Engineer: The target is the bacterial molybdenum cofactor biosynthesis protein MoaD: MSVIVRIPTALRKITADQDRVPADGASLSQCIASLETSYPGLKERLCDEAGEIRRFVNVYVNGEDVRFLQGLATPLNDGDEVSIVPAVAGGRTAWP

The starting nanobody is: EVQLVESGGGLVQAGGSLRLSCVASGITSSLYAMAWYRQPPGNERDWVATILLDVTYYADSVKGRFTVSRDNAKNTLYLQMNSLEPEDTATYYCWDPDRDIWGQGTLVTVSS

Backbone model:
Amino acid sequence: MSVIVRIPTALRKITADQDRVPADGASLSQCIASLETSYPGLKERLCDEAGEIRRFVNVYVNGEDVRFLQGLATPLNDGDEVSIVPAVAGGRTAWP
Amino acid sequence: EVQLVESGGGLVQAGGSLRLSCVASGITSSLYAMAWYRQPPGNERDWVATILLDVTYYADSVKGRFTVSRDNAKNTLYLQMNSLEPEDTATYYCWDPDRDIWGQGTLVTVSS
Repeated sequence: MSVIVRIPTALRKITADQDRVPADGASLSQCIASLETSYPGLKERLCDEAGEIRRFVNVYVNGEDVRFLQGLATPLNDGDEVSIVPAVAGGRTAWP
Repeated sequence: EVQLVESGGGLVQAGGSLRLSCVASGITSSLYAMAWYRQPPGNERDWVATILLDVTYYADSVKGRFTVSRDNAKNTLYLQMNSLEPEDTATYYCWDPDRDIWGQGTLVTVSS
């Protein structure tokens, strides 16, 4: 499965200022592993030591928050768009 | 066990500067998201600043006067506070949103 990943401003130093990058995977977890191979350090920023998506990071597949899907096990199809959106203070994320 | 300890608070005259530190102990990985909050006497805790991955965010009341930064080698978060005003008087706390832990706070008193 070939997908497009939208990279937030906060992570663009790792992706050499690319705001969209290709990735592969049948699931979100595999997609993140593909991203880590291409851009070392991305997985550590997205996931904690236990392998869970960090509380301050939101991930969307075709505009739907994966926390309302299957999380890291969310299946991906060819042409899917994965968006990484970190929290800001006072937003709709893990911030109070 | 992870703990956050703030330091650097004290008494300062209006117009002065202070630099607060928040040291994280028991951390085995980098601090990718951290925030400063403050609680003025008799009031609720208010957001001050956030460092989130490679970007920083500030409350409108502190923009241009406060700067948040991070030293990952020391697991330390900093808050540089310039042009202090009496309204900045508060107990300042650091917060780790990943672990949902707070420091004990450090008191800043700004006199006129």

Analyst: All structures and binding effects here, however plausible, are computed rather than measured.

Engineer: Numbering each chain sequentially, what does P to L at binder position 97 do?

Analyst: It is predicted to strengthen binding and is carried forward. Both side chains at this CDR3 position only graze target R55, but binder D100 now rests against that arginine. Removing proline may let the loop settle differently.

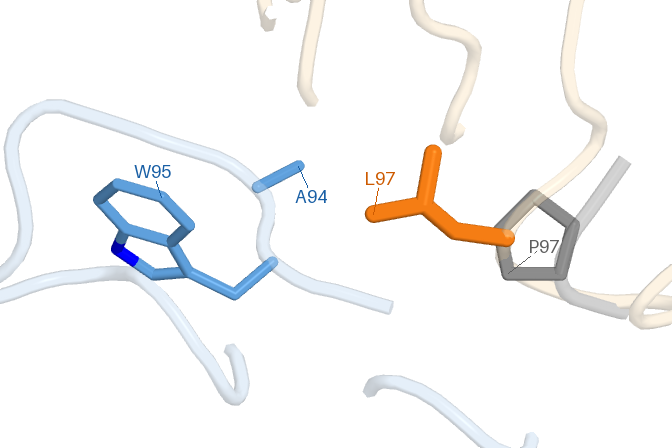
P to L at position 97, with the old side chain gray, the new one orange, and target A94 and W95 blue. The close-ups each come from a single predicted structure, whose polar contacts are dashed; the description keeps to bonds found in a majority of the models.

Engineer: What about Y to W at position 57 with D to W at position 98?

Analyst: The pair is far inferior by the score and is dropped. Binder Y57 has no steady contact, whereas D98 forms a salt bridge with target R54 and touches R55 and F56. No reliable pose emerges. Losing the acid is a plausible cause, though neither substitution is isolated.

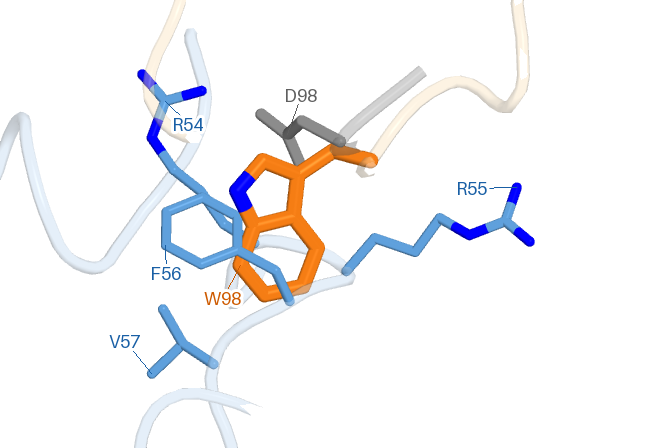
D to W at position 98, overlaid on the earlier pose, with target R54, R55 and F56.

Engineer: And A to L at position 35 with D to E at position 100?

Analyst: Predicted affinity is higher, so both stay. Binder L35 reaches target W95, which alanine does not, and E100 preserves the salt bridge to target R55. Binder T50 also meets W95, and Y37 gains a hydrogen bond to the backbone of target P96. Either substitution could be responsible.

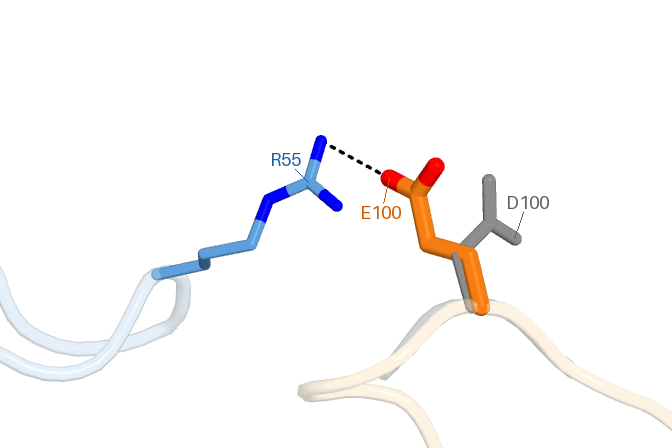
D to E at position 100, beside target R55.

Engineer: How does S to Y at position 30 fare?

Analyst: It is predicted to weaken binding, so serine stays. A hydrogen bond to target E44 gives way to simple packing, and binder Y37 loses target P96. A small hydroxyl side chain seems to suit this acidic spot better.

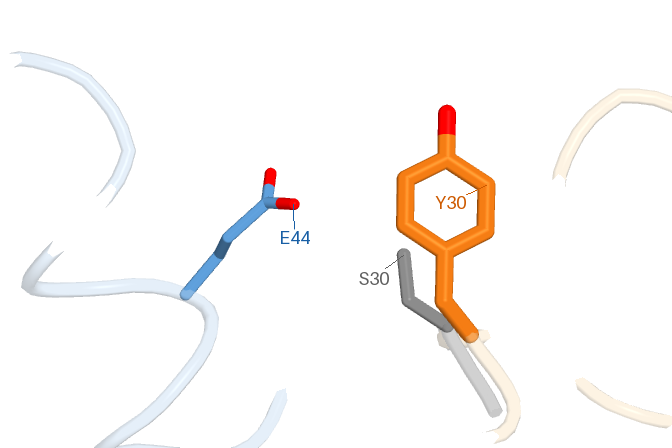
S to Y at position 30, beside target E44.

Engineer: The next step is L to V at position 52.

Analyst: That is inferior by the score to the best design so far. Valine still touches target F56, but binder Y37 loses target P96 and binder W47 loses target W95. Despite some new contacts, the shorter branch may seat the binder less well.

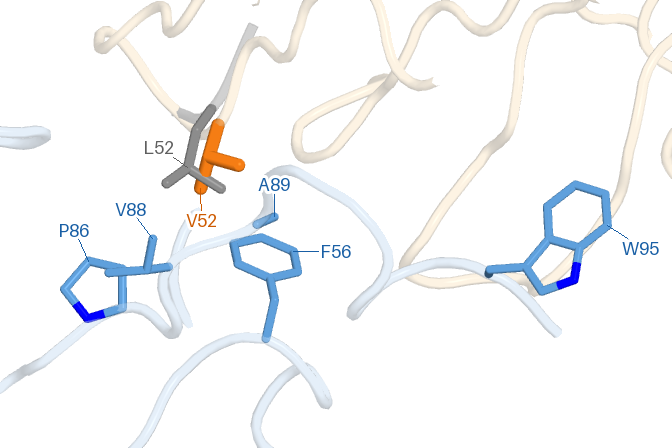
L to V at position 52, with target F56, P86, V88 and W95.

Engineer: What of T to I at position 50 with D to H at position 98?

Analyst: Together they are predicted to destabilize the complex greatly, and neither is kept. Beforehand, binder T50 lies against target W95 and binder D98 pairs with target R54. Histidine removes that negative charge, but without a trustworthy pose the blame cannot be divided.

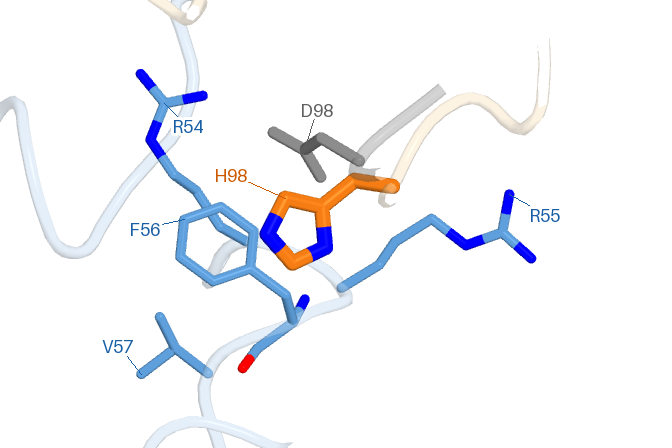
D to H at position 98, overlaid on the earlier pose, with target R54, R55 and F56.

Engineer: And Y to V at position 32 with D to S at position 54?

Analyst: Predicted affinity is much lower, so both are discarded. Binder Y32 hydrogen-bonds to target E44 and leans on R45, with which binder D54 forms a salt bridge. The variant cannot be placed reliably, perhaps because R45 loses both a ring and an acid.

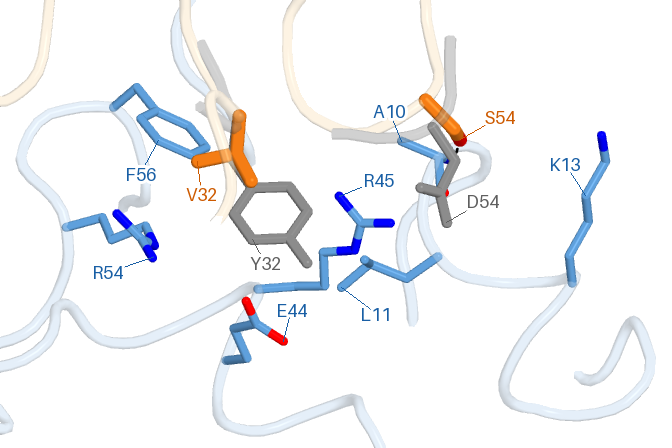
Y to V at position 32 and D to S at position 54, with target A10, E44 and R45.

Engineer: What does T to S at position 50 do?

Analyst: It is predicted to be very harmful, so threonine remains. Serine loses the contact with target W95, and binder D54 loses its backbone hydrogen bond to target A10. Threonine's methyl group probably matters for fitting against the indole ring.

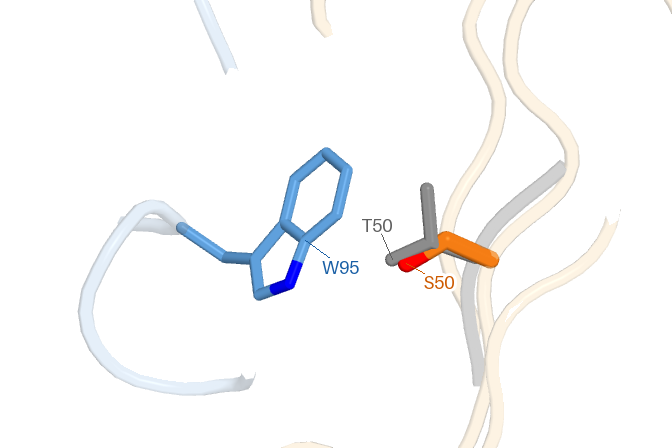
T to S at position 50, with target W95.

Engineer: How about L to W at position 52?

Analyst: By the score it is far inferior, and leucine stays. Leucine contacts target F56, while tryptophan also reaches L11, R45, V57, P86 and V88. However, the pose shifts, separating binder Y37 from target P96 and binder T50 from target W95. With valine also losing, this site appears to need an intermediate size.

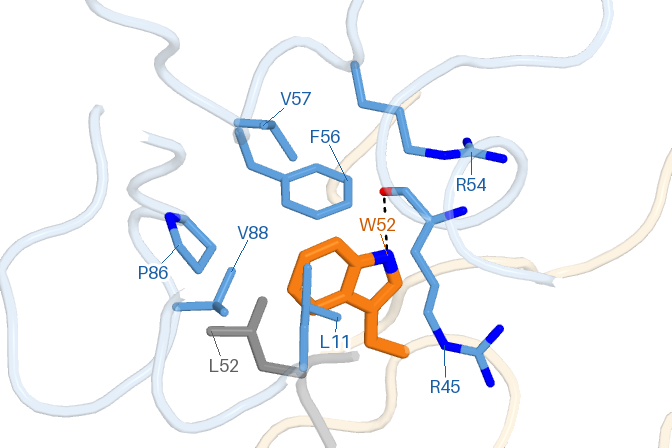
L to W at position 52, among target L11, R45, F56, P86 and V88.

Engineer: Next comes L to D at position 53 with D to E at position 98.

Analyst: This step is predicted to weaken binding sharply and is set aside. Binder L53 nestles among target A10, L11, R45 and F56, while binder D98 pairs with target R54. There is no dependable new pose, but burying a charge in that largely nonpolar patch could be costly.

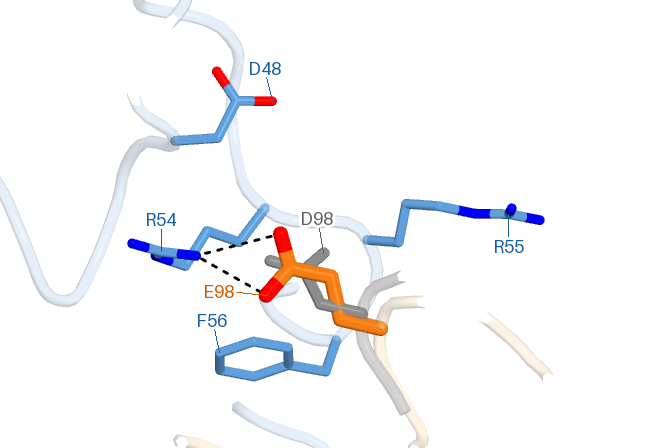
D to E at position 98, with target D48, R54, R55 and F56.

Engineer: And D to E at position 98 alone?

Analyst: It is predicted to stabilize the complex and joins the best design so far. Glutamate keeps the salt bridge to target R54 and the contact with F56, adds packing against R54, and hydrogen-bonds to R55 through its own backbone. Its extra reach may improve the fit. This also points to position 53 as the previous step's problem.

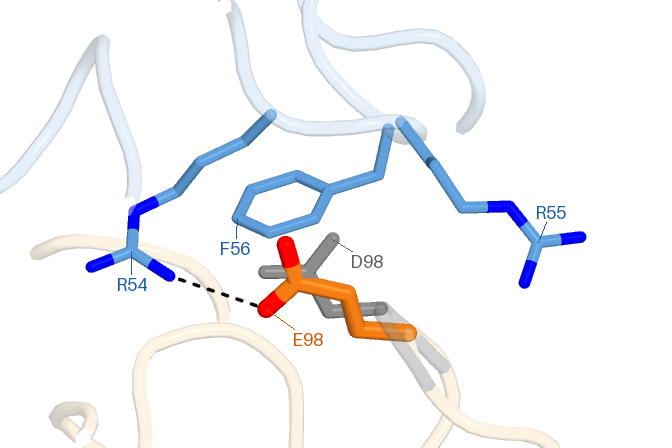
D to E at position 98, with target R54, R55 and F56.

Engineer: What happens with S to N at position 29?

Analyst: It is predicted to be harmless but offers no gain, so serine stays. Serine only brushes target E49 and R54. Asparagine touches target E44 and makes a backbone hydrogen bond to R54, but binder E98 ends up near the like-charged target D48, possibly offsetting that.

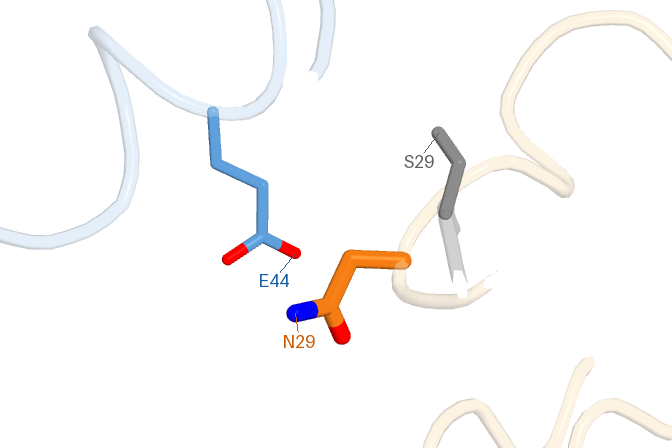
S to N at position 29, with the old binder overlaid on the new pose, beside target E44.

Engineer: What about L to Y at position 53 with Y to R at position 57?

Analyst: Predicted affinity is lower, and neither is retained. Binder Y53 keeps leucine's partners and adds a hydrogen bond to the backbone of target R45. But the pose shifts, and binder positions 57, 35 and 47 all lose target W95. That loss may explain the result, though either substitution could cause it.

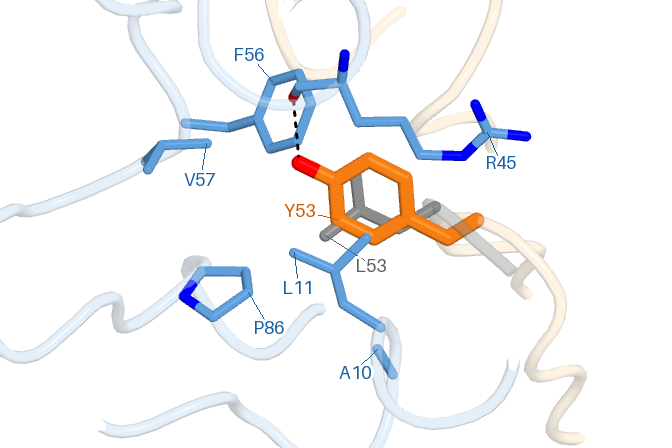
L to Y at position 53, among target A10, L11, R45 and F56.

Engineer: And Y to E at position 32?

Analyst: It is predicted to be strongly harmful and is dropped. Tyrosine packs against and hydrogen-bonds to target E44 and R45. Glutamate forms a salt bridge with R45 and touches target R54 and F56, but abandons E44. A charge pair apparently cannot replace the ring.

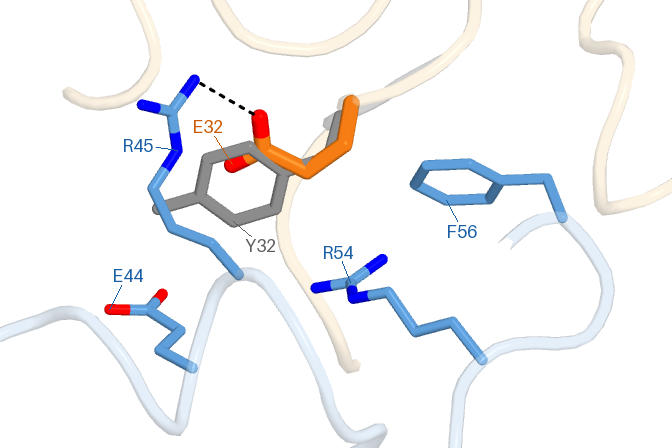
Y to E at position 32, with target E44, R45, R54 and F56.

Engineer: How does Y to S at position 32 compare?

Analyst: It is far inferior by the score to the best design so far, with no credible pose. Serine has a hydroxyl, but presumably lacks the reach and surface to cover target E44 and R45.

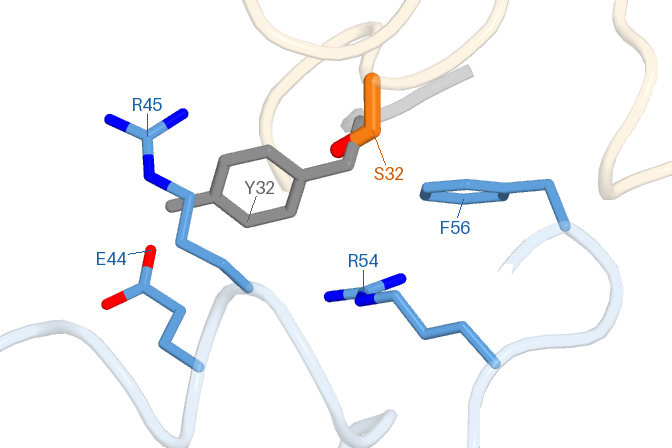
Y to S at position 32, with target E44, R45, R54 and F56.

Engineer: What does D to M at position 54 do?

Analyst: It is predicted to destabilize the complex, so aspartate stays. Methionine keeps the backbone hydrogen bond to target A10 and lies against A10, L11, K13 and I14, but gives up the salt bridge to target R45. That pairing seems worth more than the added packing.

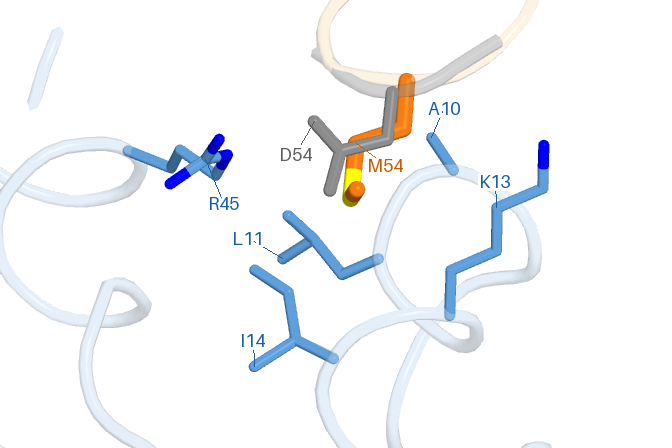
D to M at position 54, with target A10, L11, K13, I14 and R45.

Engineer: And E to R at position 98?

Analyst: Predicted affinity is far lower, and glutamate is retained. Binder E98 pairs with target R54 and sits beside R55, so arginine would probably be repelled, although no reliable pose shows this.

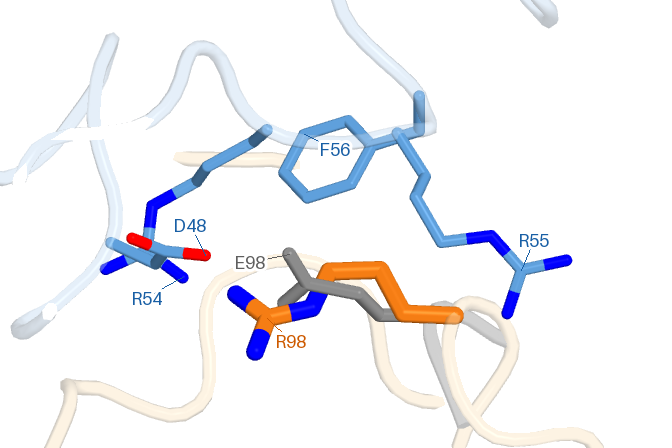
E to R at position 98, overlaid on the earlier pose, with target R54, R55 and F56.

Engineer: What about Y to W at position 32?

Analyst: Predicted affinity is about unchanged, so tyrosine stays. Tryptophan loses the hydrogen bonds but still covers target E44 and R45, and adds F56. Given the other variants here, a broad aromatic face seems to be the main requirement.

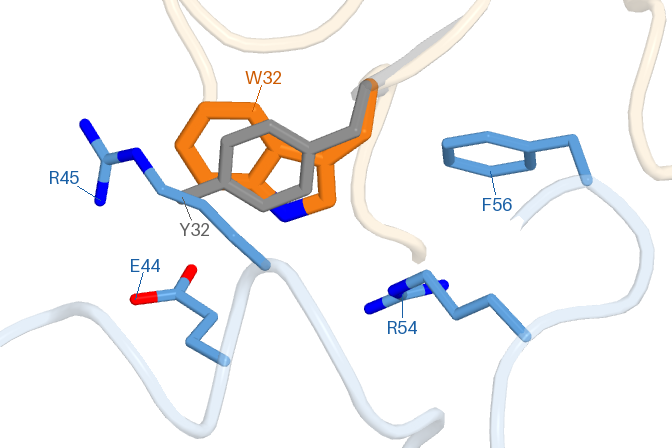
Y to W at position 32, with target E44, R45, R54 and F56.

Engineer: Which design is best overall?

Analyst: The one with A to L at position 35, P to L at position 97, and D to E at positions 98 and 100. It is far superior to the start by the score, and its interface is predicted with confidence.

Its sequence is: EVQLVESGGGLVQAGGSLRLSCVASGITSSLYAMLWYRQPPGNERDWVATILLDVTYYADSVKGRFTVSRDNAKNTLYLQMNSLEPEDTATYYCWDLEREIWGQGTLVTVSS

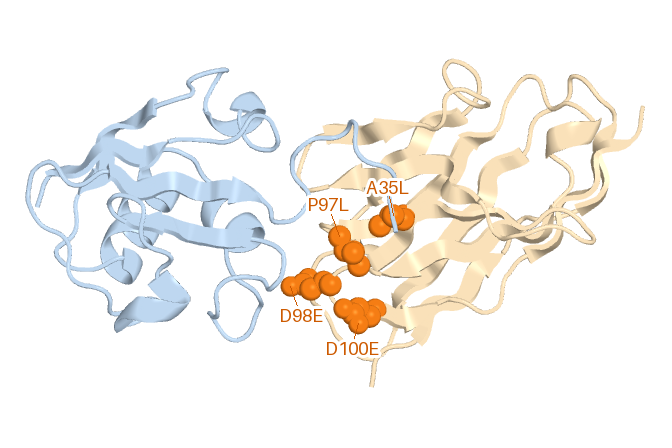
The final complex, with the target pale blue, the binder pale orange, and the substituted side chains as orange spheres.

Engineer: So what does this target want from a binder?

Analyst: The predictions favor acids facing its arginines: binder D54 at target R45, binder E98 at target R54, and binder E100 at target R55. They favor an aromatic ring at binder position 32, over target E44 and R45, and leucines at binder positions 52 and 53 against target F56. Binder L35, W47, T50 and Y57 gather around target W95, while binder Y37 holds target P96. Leucine is preferred to proline at binder position 97, and serine to tyrosine at 30.

On the binder, they disfavor losing the ring at 32, trimming threonine at 50, resizing 52, removing the acid at 54, reversing the charge at 98 and, probably, placing an acid at 53. Extra contacts tend not to help when they displace these.